# Side-chain changes in a minibinder against L-2-haloalkanoic acid dehalogenase

A surface that mixes exposed aromatic rings with charged groups poses a chemical problem: a binder has to cover the nonpolar parts without stranding charges away from water or a partner. An 88-residue minibinder faced such a site on L-2-haloalkanoic acid dehalogenase from Bacillales. All structures and binding effects described here were computed, and none was measured.

Target sequence: MMITTIVFDLDGTLLDRDASLLRFVRDQYDRLSFHASAVDKELYVKRFVELDRRGYVWKDQVYQQLVVEFGLPLPWEELLADYISGFQHHCVGFPNLHEALGGLKSRGLKLGLISNGYGEFQFNNIRGLGIEHYFDIVVISEWEGLRKPDPRIFNNTLHRLESKSEESIYVGDHPVNDITASRDVGMKGIWKRDLYYDRNFARDGEIGDLIEIMDFIEN

Starting binder: NESFDFSSEFFYNMSESSLRKFLLRLQESFLKAFEKRNKKKGGSLSPKVEELKKLLEYYKKNSEKMSKKEMLKNFNEFMKVVQEILKH

Co-folded model of the target and the binder:
């Protein structure tokens, strides 16, 4: 059983979205002088994260609510535009991100990335993490016209990599979109552990730290 | 509830009619906000605010013939101008 290819999800797998969001929101608070409106920073940040619901609430609604709730001195449109353009500057990778990706490349593995999302935003974040250069193929669902868990996005990616599914690992945090979907096309699904999700699903292994991926390539 | 992050499946999962309406309302909101901001600075509309207005007019005229991909490409162009305005 020889592994030649590893394909990664972005958010929650390589990019620590929770940490990135906190870093962005704190920076935005400071840059846009929210303190001048007597808004407590930690209360604002806590509320932002609650309203965001790990990305399930689109930021127009988050900012519309925050402007009203805290009496913010800027229109929600300006806050949203700042988010769209600025998030890329606050991307935080999970521990050992570059060591893990670099180690895989030095071993001659082909690396792919599949991300669901808005093409420009997601690509800016990939560049913001400084990880674009590790990947042989980057696939973003909006640009591709296909999304996870559609098997075609996985099969098309493997085809471009010239890789066989039985020689390929998919690493992701989402039980359905990443693990079940990749296993359904014949890849090994390795779960990047995330306490948000119930552990009751089939998988070929799991990791806590990205460097643990090495345990699956020399087996 | 149809709310989610840019980094999620938001745009991909919307129907063409829902996306068309959403992007229209969003672009209209941006234009209104930046027209108001421009008036506070005085003088005529800045070339960048006029550019937003032209992009919105183009979208209104053509969006029924656009695919989702084309709608999002148009929105990307609109947002680049928004970001240029916010740099100043």
């Amino acid at each position: 059983m020889m592994i030649t290819t590893i394909v990664f999800d972005l958010d929650g797998t390589l990019l620590d979205r929770d940490a990135s969001l906190l870093r962005f929101v704190r920076d935005q608070y400071d840059r846009l002088s929210f303190h001048a409106s007597a808004v407590d920073k930690e209360l604002y940040v806590k509320r932002f994260v609650e309203l965001d619901r790990r990305g399930y609430v689109w930021k127009d609604q988050v900012y519309q609510q925050l402007v009203v709730e805290f009496g913010l001195p800027l229109p929600w449109e300006e806050l949203l535009a700042d988010y769209i353009s600025g998030f890329q500057h606050h991307c935080v990778g999970f521990p050992n991100l570059h060591e893990a990706l670099g180690g895989l490349k030095s071993r001659g593995l082909k690396l792919g990335l599949i991300s669901n999302g808005y093409g420009e935003f997601q690509f800016n974040n990939i560049r913001g993490l400084g990880i674009e250069h590790y990947f042989d193929i980057v696939v973003i669902s909006e640009w591709e016209g296909l999304r996870k868990p559609d098997p075609r996005i996985f099969n098309n990616t493997l085809h471009r990599l010239e890789s066989k599914s039985e020689e390929s690992i998919y690493v992701g945090d989402h039980p359905v979109n990443d693990i079940t979907a990749s296993r359904d096309v014949g890849m090994k699904g390795i779960w990047k552990r995330d306490l948000y999700y119930d552990r009751n699903f089939a998988r070929d292994g799991e990791i806590g730290d990205l460097i643990e991926i090495m345990d699956f390539i020399e087996n | 509830n149809e709310s989610f992050d840019f980094s999620s499946e938001f745009f991909y999962n919307m129907s063409e009619s829902s996306l068309r309406k959403f992007l229209l309302r969003l672009q209209e909101s941006f234009l209104k906000a930046f027209e108001k901001r421009n008036k506070k600075k005085g003088g005529s509309l800045s070339p960048k605010v006029e550019e937003l207005k032209k992009l919105l007019e183009y979208y209104k005229k053509n969006s029924e013939k656009m695919s989702k991909k084309e709608m999002l490409k148009n929105f990307n162009e609109f947002m680049k101008v928004v970001q240029e305005i916010l740099k100043h």

Each variant carried mutations in the parent, the best binder design up to that point.

## p.Tyr12Phe, p.Phe30Val and p.Asn76Arg

This variant was predicted to bind worse and was discarded. In the parent, Tyr12 lay against target Arg147, Phe30 covered target Glu77, Leu80 and Ala81, and Asn76 hydrogen-bonded to target Tyr118. The variant could not be placed reliably, leaving the cause unknown.

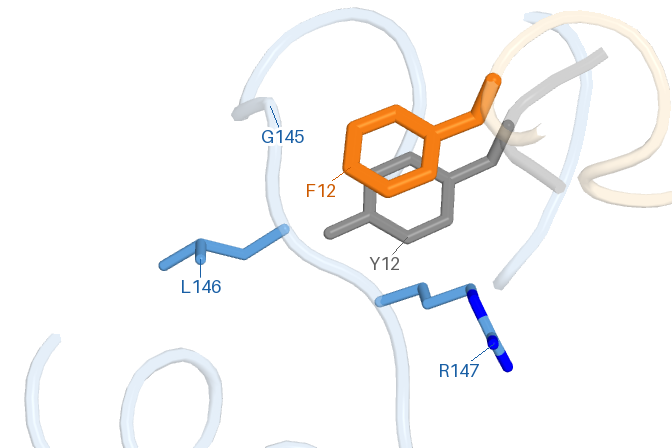
The p.Tyr12Phe site, with the old side chain gray, the new one orange, and target Gly145, Leu146 and Arg147 blue. Throughout, dashed lines are the polar contacts of just the one model drawn; the discussion ignores those that don't recur across predictions.

## p.Asn13Asp

The mutation gave a predicted gain and was kept. Loop residue Asn13 had only grazed target Arg147, whereas the similarly sized but negative aspartate formed a salt bridge with it, the likely source of the gain. Binder Met79 also came to rest on target Ile84.

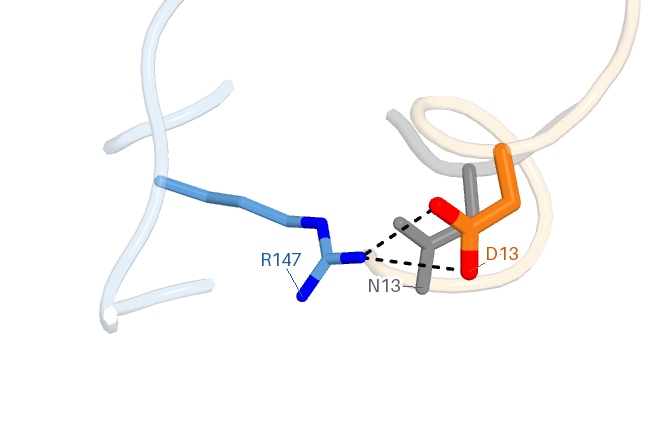
The p.Asn13Asp mutation beside target Arg147.

## p.Phe6Ser and p.Lys69Arg

This pair was predicted to bind better and entered the parent. Binder loop position 6 exchanged faint contacts with target Gly117, Tyr118 and Gln122 for one with Gly55. In helix 3, Arg69 skimmed target Glu142 through Gly145, where lysine had brushed Trp143. The binder shifted, bringing Met79 onto target Ala81, but these contacts offered no clear explanation.

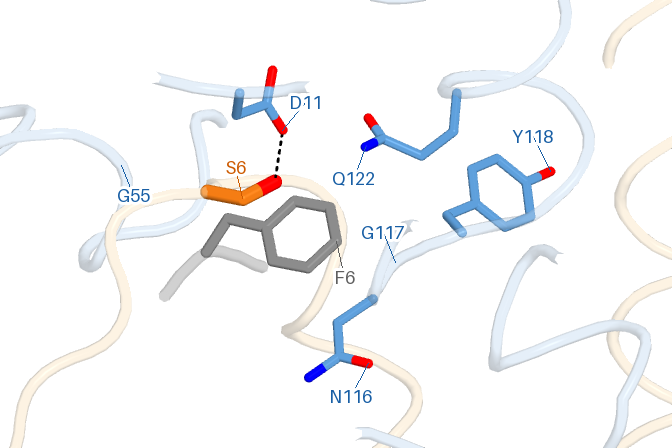
The p.Phe6Ser site with target Gly55, Gly117, Tyr118 and Gln122.

## p.Leu26Phe

A large predicted loss followed, and leucine was retained. From helix 1, Leu26 had nestled against target Trp58 and Trp76. A bulkier, rigid ring may not have fitted there, although no dependable pose was available to confirm this.

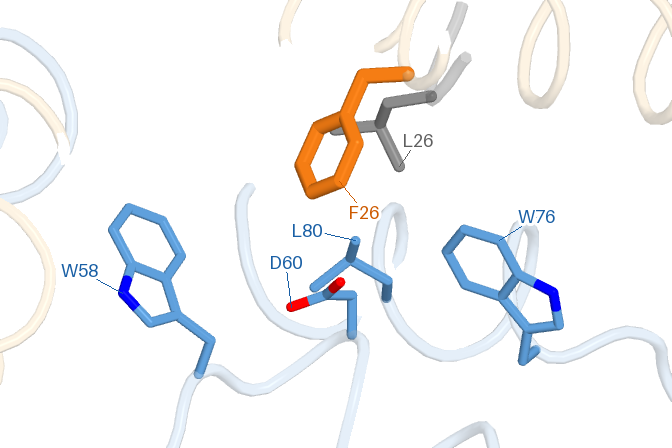
The p.Leu26Phe mutation among target Trp58, Asp60, Trp76 and Leu80.

## p.Glu2Tyr, p.Tyr12Phe, p.Asp13Glu and p.Phe22Leu

The combination was predicted to bind worse and was dropped. In the binder loop, Tyr2 found no stable partner, Phe12 extended to target Glu142 and Gly145, and Glu13 preserved the salt bridge to target Arg147. In helix 1, Leu22 scarcely reached target Trp58 and Asp60, which phenylalanine had covered. The binder moved, separating Ala33 from target Glu77 and Leu86 from target Ala81. Looser helix packing plausibly outweighed the added loop contacts.

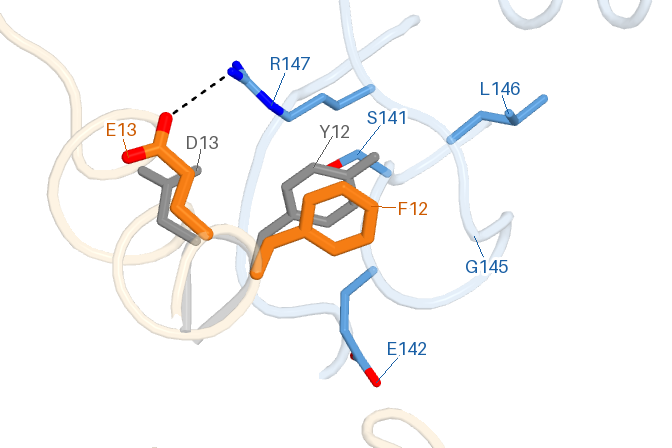
The p.Tyr12Phe and p.Asp13Glu mutations near target Glu142, Gly145, Leu146 and Arg147.

## p.Phe22Val

This mutation produced a predicted loss, so Phe22 stayed. Valine replaced the ring's packing against target Trp58 and Asp60 with a glancing touch on Trp58, suggesting that it was too short. The pose changed, setting binder Leu26 against target Asp60 and bringing binder Asp5 near target Asp11, a potentially repulsive pairing.

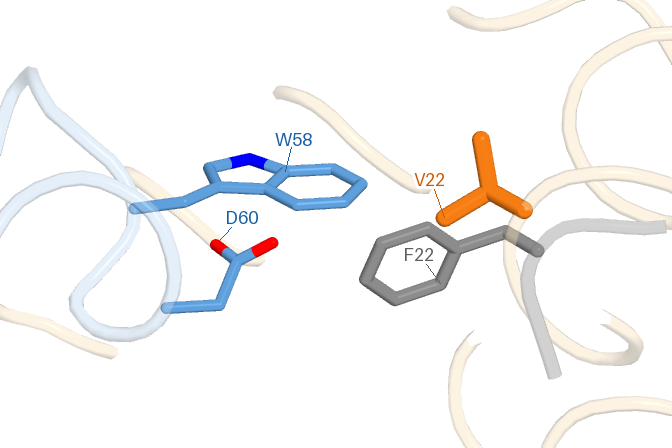
The p.Phe22Val mutation opposite target Trp58 and Asp60.

## p.Phe34Tyr and p.Leu86Phe

The variant was predicted to bind far worse and was set aside. Binder Tyr34 lost the contact that phenylalanine had made with target Glu78, and binder Arg37 lost its salt bridge to that residue. Phe86 in helix 3 now reached target Glu78 as well as Ala81. Disruption around this glutamate probably outweighed new hydrogen bonds from binder Tyr12 to the target backbone at Ser141 and Glu142, but neither mutation was tested alone.

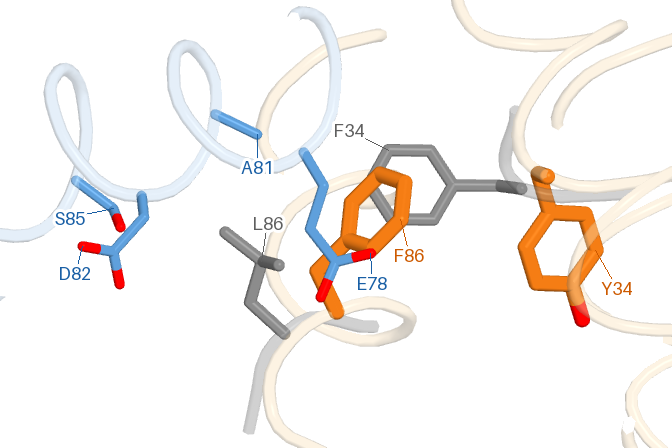
The p.Leu86Phe and p.Phe34Tyr mutations with target Glu78, Ala81, Asp82 and Ser85.

## p.Tyr12Phe and p.Met79Ile

Predicted binding was essentially unchanged, and the parent stood. Binder Phe12 kept target Leu146 and Arg147 and added Ser141 and Gly145, while binder position 79 moved from target Ala81 to Ile84. The backbone of binder Glu2 gained a hydrogen bond to target Tyr56. The effects may have been small or offsetting.

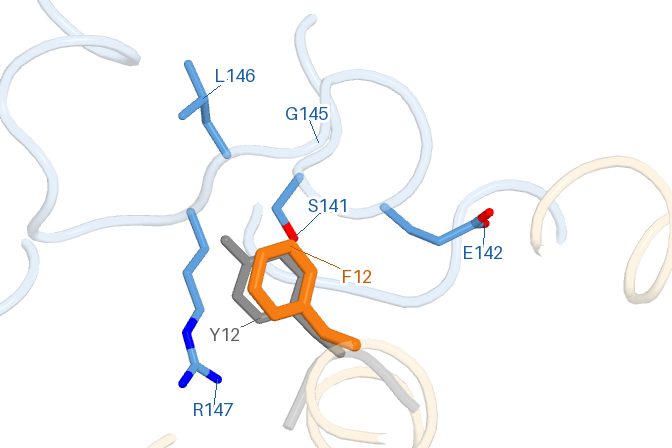
The p.Tyr12Phe site with target Ser141, Gly145, Leu146 and Arg147.

## p.Phe11Trp, p.Phe30Met and p.Asn76Thr

Together these gave a large predicted gain and were carried forward. Binder position 11 left target Trp58 and Tyr118 for Glu142. Flexible Met30 retained target Glu77 and Leu80 and added Ala81, while Thr76 preserved the hydrogen bond to target Tyr118 and leaned on Glu120. Binder Ser29 lost contact with target Trp76. The overall fit may have improved, but no single mutation could be credited.

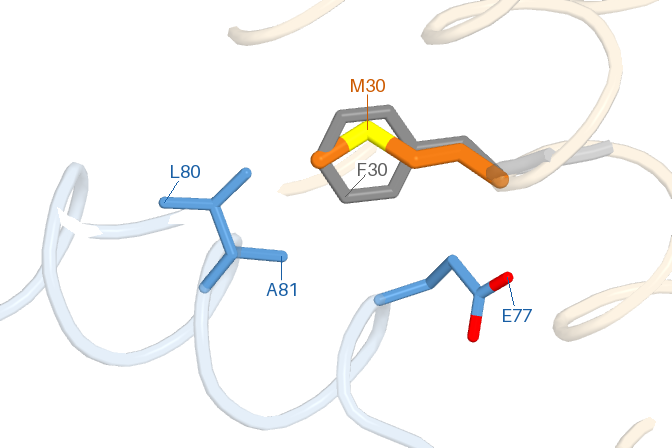
The p.Phe30Met mutation against target Glu77, Leu80 and Ala81.

## p.Asp5Asn, p.Phe22Met, p.Arg69Leu and p.Leu72Phe

This set was predicted to bind worse and was not adopted. Three binder positions lost hydrogen bonds to the target: position 5 to Asn177, position 69 to the Trp143 backbone, and Glu9 to Ser141. Met22 held target Trp58 but not Asp60. Added packing, including binder Phe72 on target Tyr118, apparently did not compensate.

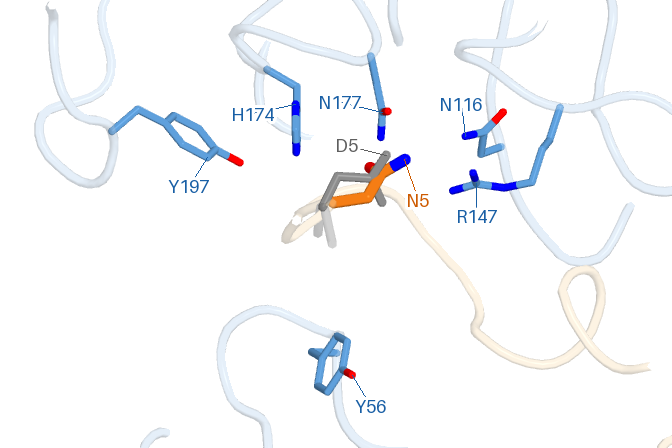
The p.Asp5Asn site with target Arg147, His174 and Asn177.

## p.Phe22Val, p.Ser29Lys and p.Arg69Ile

The predicted loss was large, leaving the parent in place. Val22 again hardly reached target Trp58. Lys29 gave up serine's hydrogen bond to target Glu77 and, despite its opposite charge, formed no salt bridge. Ile69 lacked arginine's hydrogen bond to the target Trp143 backbone. Binder Met30 and Ala33 also withdrew from target Glu77, suggesting that helix 1 sat less snugly.

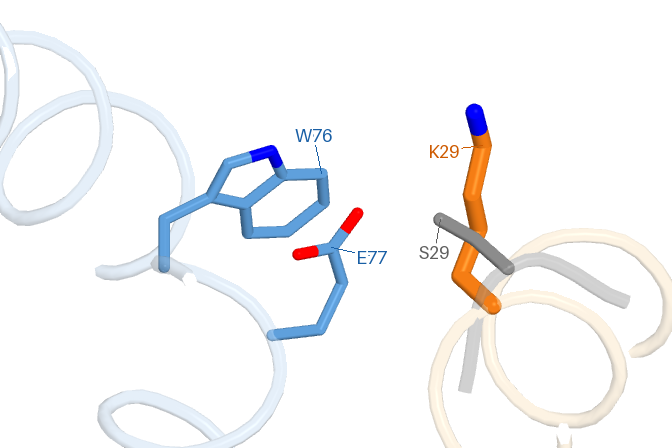
The p.Ser29Lys mutation beside target Trp76 and Glu77.

## p.Phe22Tyr

This variant was predicted to bind about as well as the parent, which was retained. Phenylalanine had rested on target Trp58 and Asp60; tyrosine hydrogen-bonded to both and remained packed against Asp60. The new bonds may merely have repaid the cost of removing water from the hydroxyl.

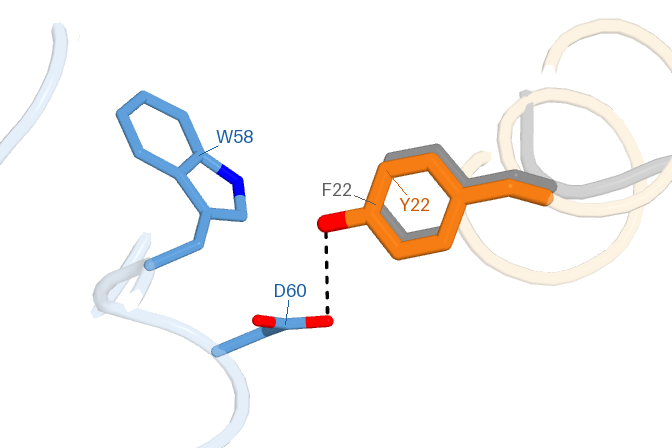
The p.Phe22Tyr mutation with target Trp58 and Asp60.

## p.Ser3Gly, p.Phe4Leu, p.Glu9Asp and p.Tyr12Phe

These loop mutations yielded a predicted gain and were all kept. Gly3 brushed target Tyr56, and Leu4 packed against it in place of a backbone hydrogen bond. The shorter Asp9 shed hydrogen bonds to target Asn116, Gly117 and Ser141 but kept the salt bridge to Arg147. Phe12 added target Leu146 to its Arg147 contact. Nonpolar packing may have offset the lost bonds, although individual contributions were unresolved.

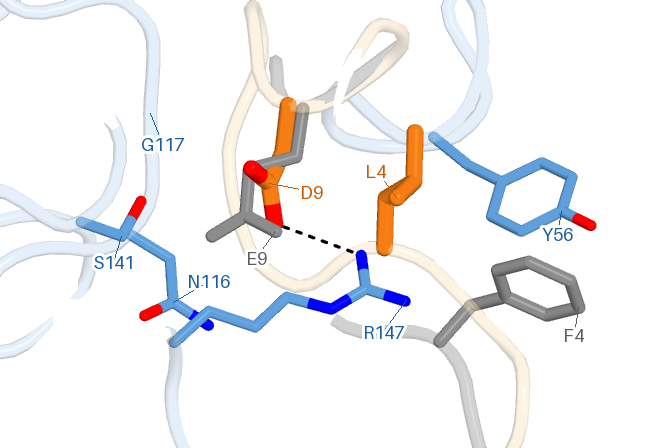
The p.Glu9Asp and p.Phe4Leu mutations with target Tyr56, Asn116, Gly117, Ser141 and Arg147.

## p.Leu72Ile

The mutation was neutral for predicted binding, and Leu72 remained. In helix 3, isoleucine kept leucine's contact with target Glu142 and added Tyr118, suggesting that either isomer fitted.

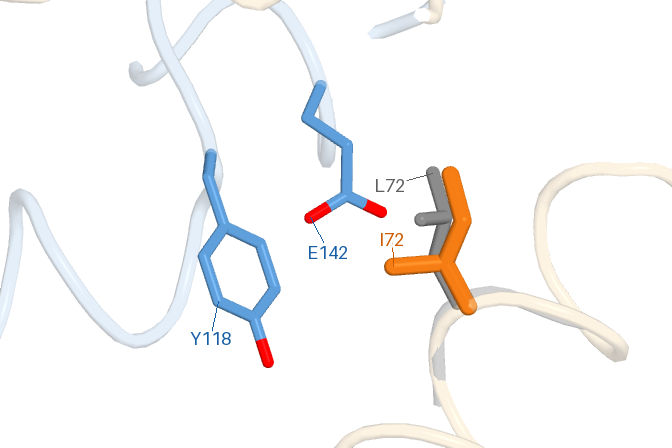
The p.Leu72Ile mutation near target Tyr118 and Glu142.

## p.Ser7Arg and p.Met79Ile

The pair brought a predicted loss and was discarded. Binder Arg7 pressed on target Gly55 and Tyr56, where serine had made only light contacts, and Ile79 met target Ala81 and Ile84 as methionine had. Helix 3 gained further packing, so the contacts did not explain the loss.

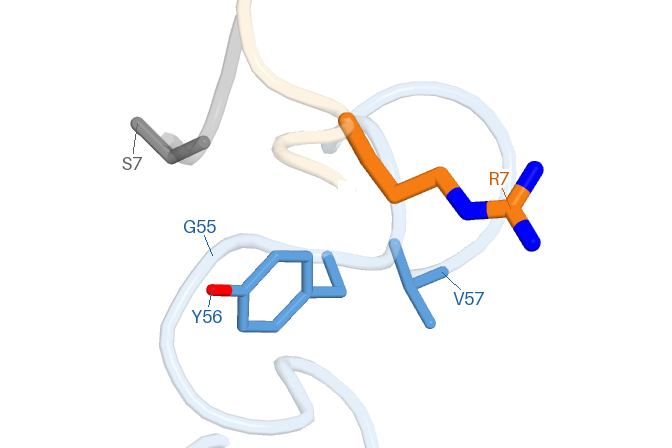
The p.Ser7Arg site with target Gly55, Tyr56 and Val57, the old binder superimposed on the new pose.

## The resulting design

The best design was the variant that added p.Ser3Gly, p.Phe4Leu, p.Glu9Asp and p.Tyr12Phe to the inherited p.Asn13Asp, p.Phe6Ser, p.Lys69Arg, p.Phe11Trp, p.Phe30Met and p.Asn76Thr. It was predicted to bind far better than the starting binder, with a confidently modelled interface.

Final binder: NEGLDSSSDFWFDMSESSLRKFLLRLQESMLKAFEKRNKKKGGSLSPKVEELKKLLEYYKKNSEKMSKREMLKNFTEFMKVVQEILKH

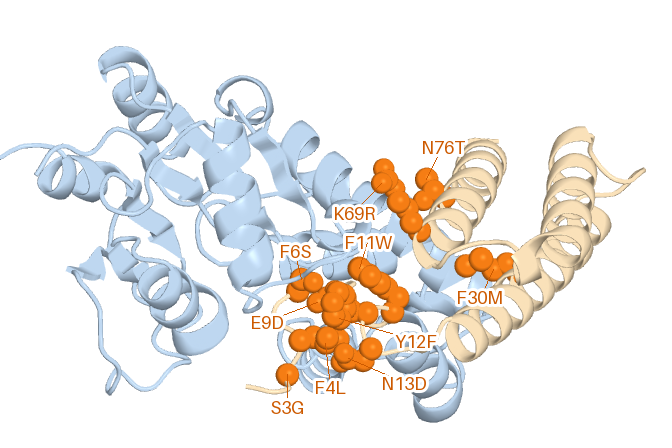
The final complex, with the target pale blue, the binder pale orange, and side chains differing from the start as orange spheres.

## What the target wanted from a binder

In the binder loop, the predictions favored aspartates at positions 9 and 13 paired with target Arg147, with the clearest evidence for Asp13. Around them, hydrophobic Leu4, Phe10, Trp11 and Phe12 covered target Tyr56, Trp58, Glu142 and Leu146, respectively.

In helix 1, they favored an aromatic ring at position 22 against target Trp58 and leucine at 26 against target Trp76. Small Ser29 and Ala33 joined flexible Met30 around target Glu77, while Phe34 and Arg37 held target Glu78. In helix 3, aromatic Phe75 and hydrogen-bonding Thr76 engaged target Tyr118, and nonpolar Met79 and Leu86 covered target Ala81.

The predictions argued most directly against valine at binder position 22 and phenylalanine at 26. On evidence from combined mutations only, they also disfavored lysine at 29, aliphatic replacements for Arg69, and larger side chains around target Glu78. Extra contacts alone did not ensure a predicted gain.